# Side-chain replacements in a minibinder against an ABM domain-containing protein

The target is an ABM domain-containing protein from Alphaproteobacteria.

Target sequence: MFVSRRTMIGGAAAAMLLAGRAWGMEAHTMEEIDESQVYGLIGQMKAAPGRRDELIGYLVEGSAAMPGNLGYRVWKDRADADAIWITEVWKDEASHKASLQLPQVQEAIRKARPIIAGFGARAEVSPVGGAAPE

Starting binder sequence: MTKEELKEYLKNAFGWAFNDAFDDVAEFIIDEGMSIDDAIKALKKKHPELSDGFLKYLKNFLKQ

A model of the two together, with the target as the first chain:
């Protein structure tokens, strides 16, 4: 029925996202951000065998200049050579949804689609605090 | 299960890159009454760029 519960690694995977990750440079601008609206997303994606670096390239290319994005990071899974993790922070959920209409995001999706082989854990998360990297 | 419920179930996280494919597979299963296996075959025919890995993932997701 639903696979989402099986793929949802709750706050444990998300703790790294907000405890000082990608917000380092953006943390000072958060004074103008309603933190109660901040929307975090952590998820695992699987590339076709041998295509992980190519998939990373498309995703990074598509992540440029996204209004309302406060952080976007692509991580290689250290145990599974086909897996990546993606961590995203947005000023609100609406900004994340609107990003799907951006030409660079749509182009990244078009390029990535033939080499995406599946998905793993996913979490939608809210920030509560943490140290930002310098 | 309604077609809209199936579409929403399929458009779970990181699935947004495949919304058209998810719309189609829901139509194949709900509107046209295809088995999951036949719907996956039809999906590959309509969307030949979809990887075999993704189609296997989707088939397993739908069968559980």
């Amino acid at each position: 029925m639903f696979v989402s519960r099986r793929t949802m690694i709750g706050g444990a995977a998300a703790a790294m996202l907000l405890a000082g990750r990608a917000w380092g440079m953006e943390a000072h601008t958060m004074e103008e951000i309603d933190e109660s609206q901040v929307y975090g997303l952590i998820g695992q994606m699987k590339a076709a065998p041998g295509r992980r670096d190519e998939l990373i390239g498309y995703l990074v290319e598509g992540s440029a200049a996204m209004p309302g994005n406060l952080g976007y990071r692509v991580w290689k899974d250290r145990a599974d050579a086909d897996a990546i993790w993606i961590t995203e922070v947005w000023k609100d959920e609406a900004s994340h949804k609107a990003s799907l209409q951006l030409p660079q995001v749509q182009e990244a999706i078009r390029k990535a689609r033939p080499i995406i082989a599946g998905f793993g854990a996913r979490a939608e998360v809210s920030p509560v605090g943490g140290a930002a990297p310098e | 299960m309604t077609k809209e419920e199936l579409k929403e179930y399929l458009k779970n996280a990181f699935g947004w890159a495949f919304n058209d494919a998810f719309d189609d597979v829901a139509e194949f299963i709900i509107d046209e009454g295809m088995s999951i296996d036949d719907a996956i075959k039809a999906l590959k025919k309509k969307h030949p760029e979809l990887s075999d890995g993704f189609l296997k993932y989707l088939k397993n997701f739908l069968k559980q």

All complexes here are computer models, and the binding outcomes drawn from them are predicted rather than measured.

Candidate 1. The binder takes valine in place of Phe18, a loop residue lying against target Arg113, Ile116 and Phe119. The replacement is predicted to be tolerated, with no gain, so the starting design stays. Valine reaches only Phe119, but the binder shifts and picks up contacts with target Leu59, Arg113 and Arg122, which may offset the loss.

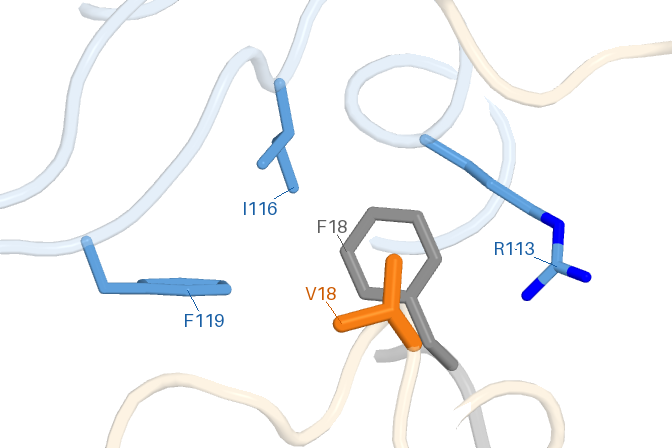
Valine (orange) in place of binder Phe18 (gray), with target Arg113, Ile116 and Phe119 in blue. Dashes in these pictures mark polar contacts in a single prediction; the text goes by what most predictions agree on, which may be fewer bonds.

Candidate 2. Phenylalanine goes in place of Ala17, a binder loop residue touching target Ile109. This is predicted to be highly advantageous, and the candidate becomes the best design so far. The ring meets target Met45, Leu59, Ile109, Ala112 and Ile116, while the residue's backbone hydrogen-bonds to Arg113. It probably fills a hydrophobic pocket that a methyl group leaves mostly empty.

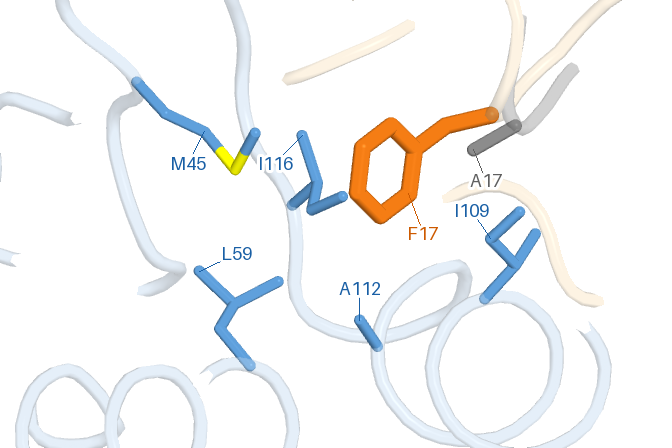
Phenylalanine in place of Ala17, with target Met45, Leu59, Ile109, Ala112 and Ile116.

Candidate 3. With Phe17 carried forward, arginine stands in place of binder Phe18, whose ring contacts target Arg113, Ile116 and Phe119. The predicted effect is severely damaging. No reliable bound arrangement emerges, plausibly because a positive charge sits poorly between Arg113 and two nonpolar side chains.

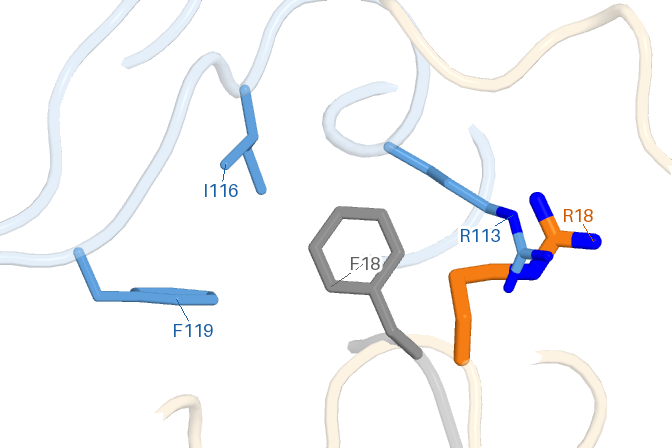
Arginine in place of Phe18, overlaid on the earlier pose, with target Arg113, Ile116 and Phe119.

Candidate 4. The binder loop receives aspartate in place of Trp16, which rests on target Leu41, His96 and Leu100. Predicted to be tolerated but no better, the replacement is not kept. Aspartate retains only Leu100. Binder Tyr57 gains a hydrogen bond to the target backbone while binder Phe17 loses its bond to target Arg113, so gains and losses may cancel.

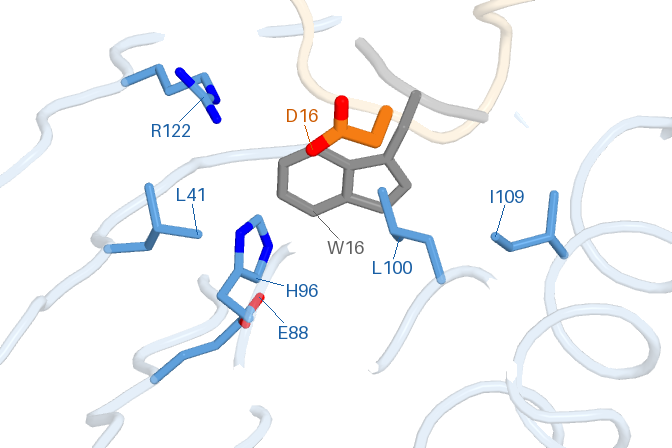
Aspartate in place of Trp16, with target Leu41, Glu88, His96, Leu100, Ile109 and Arg122.

Candidate 5. Next comes phenylalanine in place of Leu50, a binder loop residue that only grazes target Arg113. It is predicted to be strongly damaging. The ring settles against Arg113, but binder Phe14 and Phe17 lose target Ile86 and Ala112, respectively. The added bulk may disturb the fit elsewhere.

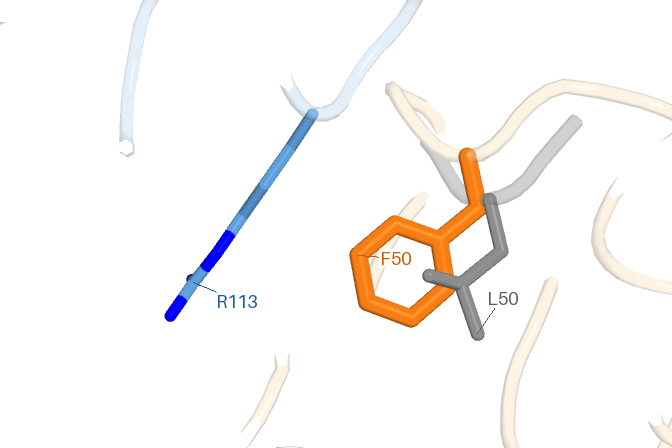
Phenylalanine in place of Leu50, with target Arg113.

Candidate 6. In the binder's second helix, lysine goes in place of Asp20, which forms a salt bridge with target Arg113. The charge reversal is predicted to be damaging. Lysine finds no lasting partner, and binder Glu49 also loses its bridge to Arg113, suggesting that an acid at position 20 helps hold the arginine in position.

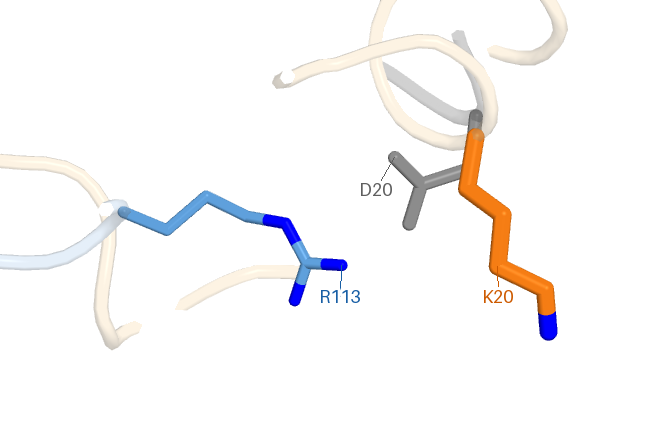
Lysine in place of Asp20, with target Arg113.

Candidate 7. This binder has leucine in place of Phe17, the loop residue nestled among target Met45, Leu59, Ile109, Ala112 and Ile116. A damaging effect is predicted. Leucine keeps Met45 and Ile109 and adds target Phe119, but loses the other three and the hydrogen bond to target Arg113. Although hydrophobic, it seems too small to span the pocket.

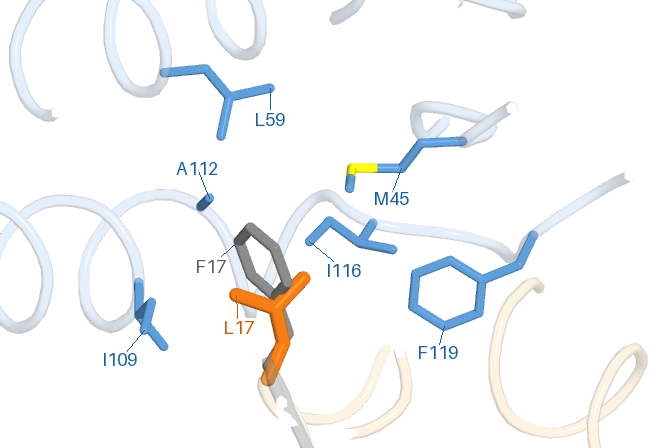
Leucine in place of Phe17, with target Met45, Leu59, Ile109, Ala112, Ile116 and Phe119.

Candidate 8. Glutamate goes in place of His47, a binder loop residue at the edge of contact with target Arg113. The replacement is predicted to be damaging. Glu47 forms a salt bridge with Arg113 while binder Asp20 loses its own, so the new acid may displace a more useful partner.

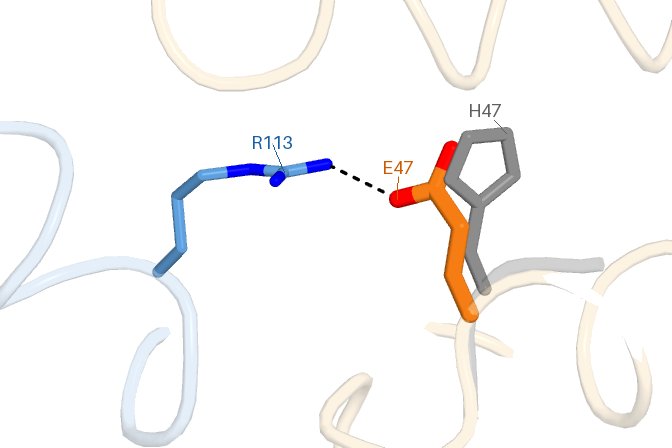
Glutamate in place of His47, with target Arg113.

Candidate 9. The binder's second helix takes isoleucine in place of Asp20, a salt-bridge partner of target Arg113. This is predicted to be severely damaging, and the model yields no dependable complex. Losing the charge pair probably contributes, and a branched, nonpolar side chain may also suit this part of the helix poorly.

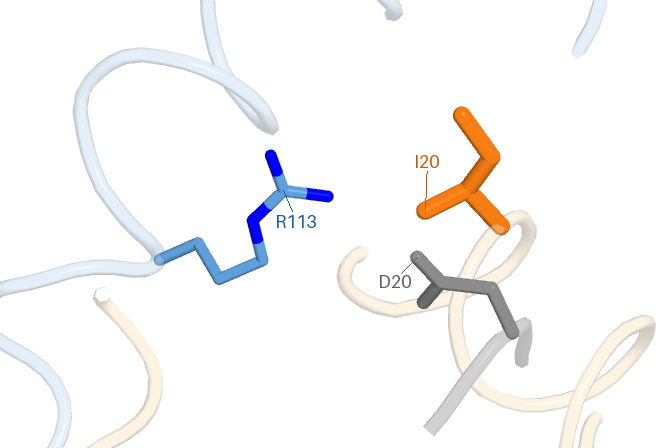
Isoleucine in place of Asp20, with target Arg113.

Candidate 10. Tyrosine stands in place of Ala13, which sits in the binder's first helix and brushes target Leu41, Arg122 and Ala123. The outcome is predicted to be damaging. Tyrosine merely skims Arg122. Binder Phe54 and Tyr57 gain contacts, but Phe14 loses target Ile86 and Phe17 its hydrogen bond, so the large ring may shift the binder without finding a site of its own.

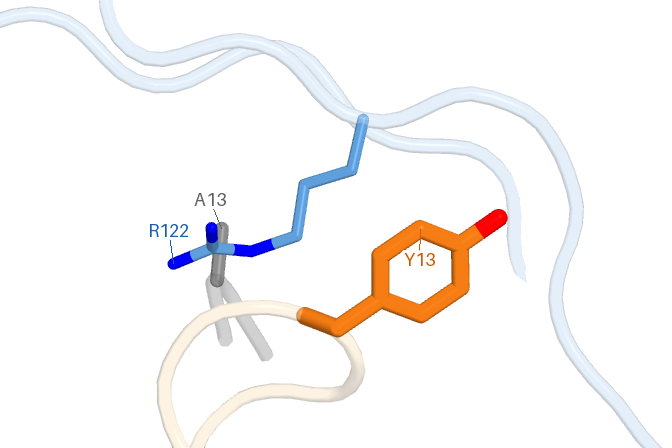
Tyrosine in place of Ala13, with the old binder overlaid on the new pose beside target Arg122.

Candidate 11. Aspartate goes in place of Ala21, in the binder's second helix and lightly touching target Arg113. It is predicted to be tolerated, without benefit, and is not carried forward. Asp21 bridges to Arg113 as binder Asp20 lets go, apparently exchanging one salt bridge for another.

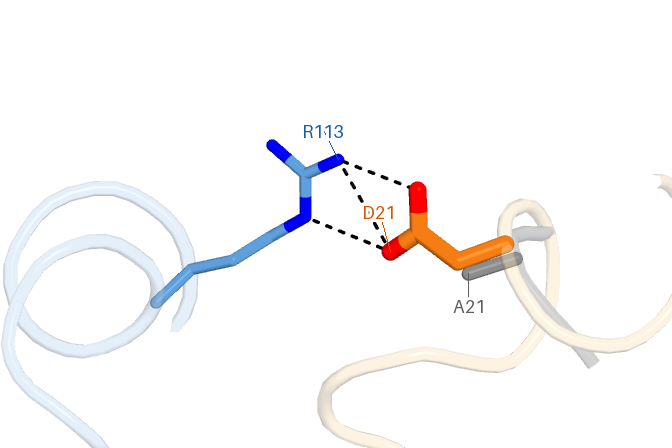
Aspartate in place of Ala21, with target Arg113.

Candidate 12. The binder's fourth helix receives glutamate in place of Tyr57, which lies over target Gly118 and Phe119. The prediction is that this is damaging. Glutamate still touches Gly118 and hydrogen-bonds to the Phe119 backbone, but that bond probably cannot make up for the lost aromatic packing on this strand.

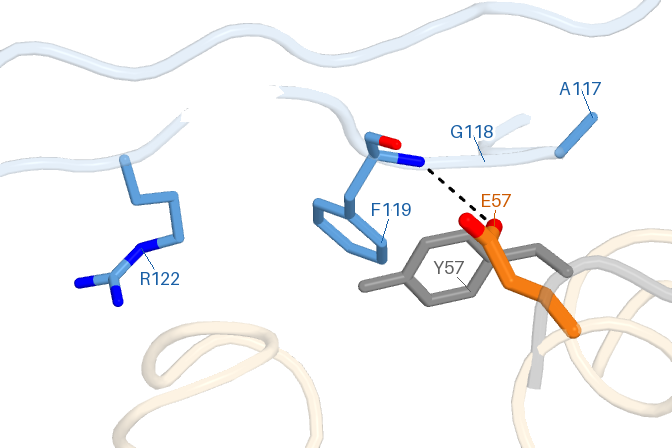
Glutamate in place of Tyr57, with target Ala117, Gly118, Phe119 and Arg122.

Candidate 13. Here the binder has lysine in place of Leu50, the loop residue in faint contact with target Arg113. A strongly damaging effect is predicted. The binder cannot be placed with any certainty, perhaps because lysine repels Arg113 or because leucine helps support the binder's own loop.

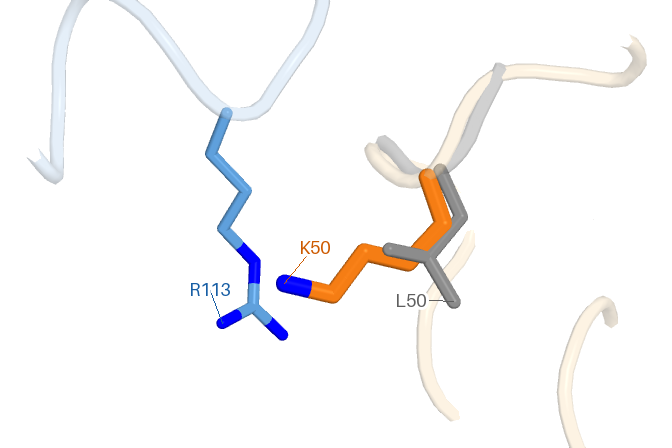
Lysine in place of Leu50, overlaid on the earlier pose, with target Arg113.

Candidate 14. Isoleucine goes in place of binder Trp16, which reaches from its loop to target Leu41, His96 and Leu100. This replacement is predicted to be damaging. Isoleucine keeps only Leu100, and the changes elsewhere resemble those seen with the tolerated aspartate, so the contacts do not explain the difference.

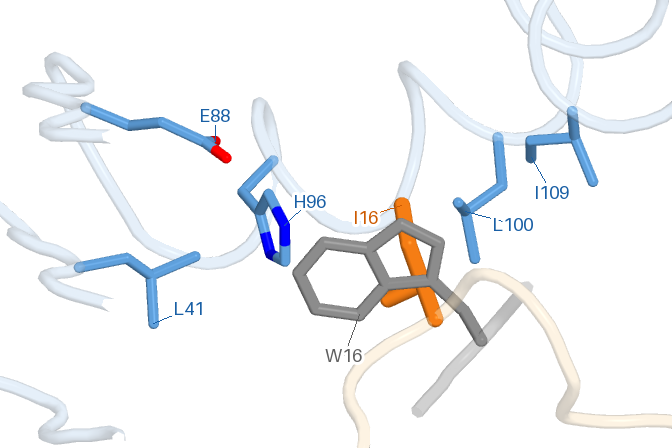
Isoleucine in place of Trp16, with target Leu41, Glu88, His96, Leu100 and Ile109.

Candidate 15. The binder's first helix takes methionine in place of Phe14, which contacts target Ile42, Gly43, Ile86 and Phe119. Predicted to be highly advantageous, it joins Phe17 in the best design so far. Methionine touches only Phe119, but binder Phe54 moves from target Ala117 onto Phe119, and binder Tyr57 hydrogen-bonds to the Phe119 backbone. A flexible side chain may let the helices settle more comfortably, though the same gains appear in unimproved candidates and cannot be the whole explanation.

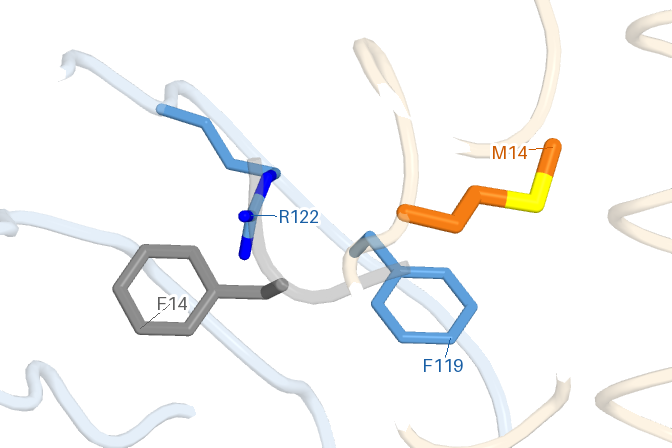
Methionine in place of Phe14, with the old binder overlaid on the new pose beside target Phe119 and Arg122.

Candidate 16. Valine stands in place of Gly53, where the binder's fourth helix just reaches target Ala117. The effect is predicted to be severely damaging. Valine presses against Ala117, and binder Ser51 loses its hydrogen bond to the backbone of target Ile116. The added side chain likely wedges apart surfaces that need to lie close.

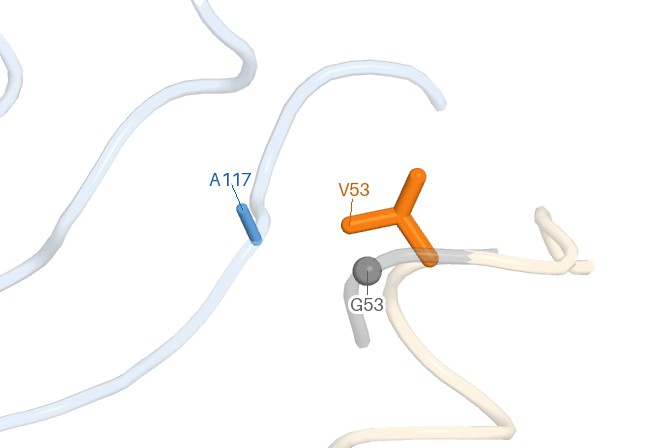
Valine in place of Gly53, with target Ala117.

Candidate 17. The binder, now carrying Met14, again receives aspartate in place of Trp16, which here contacts target Leu41, His96, Leu100 and Arg122. The replacement is predicted to be advantageous and enters the best design so far. Aspartate touches only Leu100, while binder Phe17 regains target Ala112, a contact lost when Met14 arrived. A small polar neighbor may let the ring seat more fully, and the contrast with candidate 4 suggests that a replacement's value depends on its surroundings.

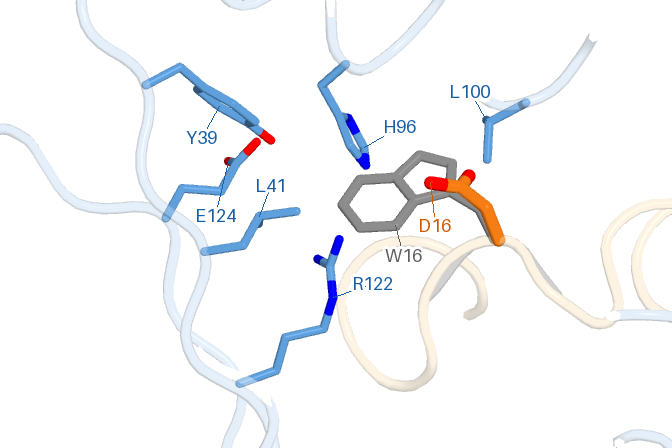
Aspartate in place of Trp16, with target Tyr39, Leu41, His96, Leu100, Arg122 and Glu124.

Candidate 18. Aspartate goes in place of binder Phe17, whose ring sits among target Met45, Leu59, Ile109, Ala112 and Ile116. This is predicted to be damaging. Only the Ile109 contact and the backbone hydrogen bond to target Arg113 survive, presumably because a short, charged side chain cannot fill a hydrophobic pocket.

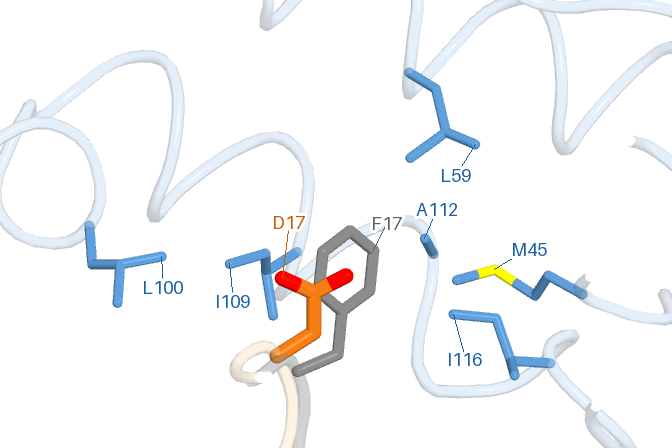
Aspartate in place of Phe17, with target Met45, Leu59, Leu100, Ile109, Ala112 and Ile116.

The best design overall is candidate 17, with methionine in place of Phe14, aspartate in place of Trp16 and phenylalanine in place of Ala17. It is predicted to bind far better than the starting design, and its interface is modeled with confidence.

Final binder sequence: MTKEELKEYLKNAMGDFFNDAFDDVAEFIIDEGMSIDDAIKALKKKHPELSDGFLKYLKNFLKQ

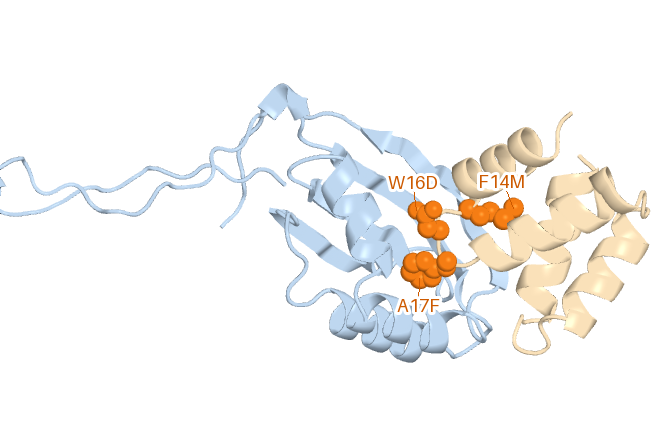
The final complex, with the target pale blue, the binder pale orange and side chains that differ from the start as orange spheres.

Against this target, the predictions favor a large aromatic side chain at binder position 17, filling the pocket formed by target Met45, Leu59, Ile109, Ala112 and Ile116. Around target Phe119 they favor a nonpolar cluster of binder Met14, Phe18, Phe54 and Tyr57. Methionine is preferred to phenylalanine at position 14, valine is acceptable at 18, and alongside Met14, aspartate is preferred to tryptophan at 16.

The favored polar contacts are salt bridges from binder Asp20 and Glu49 to target Arg113, and hydrogen bonds from binder Ser51 and Tyr57 to the target backbone. Extra acids near Arg113 appear only to compete with Asp20. The predictions argue against positive charge at binder positions 18, 20 and 50, isoleucine at 16 or 20, and acids in place of the rings at 17 and 57. They also favor keeping Ala13, Leu50 and Gly53, where the binder only skims the target yet added bulk is predicted to be damaging.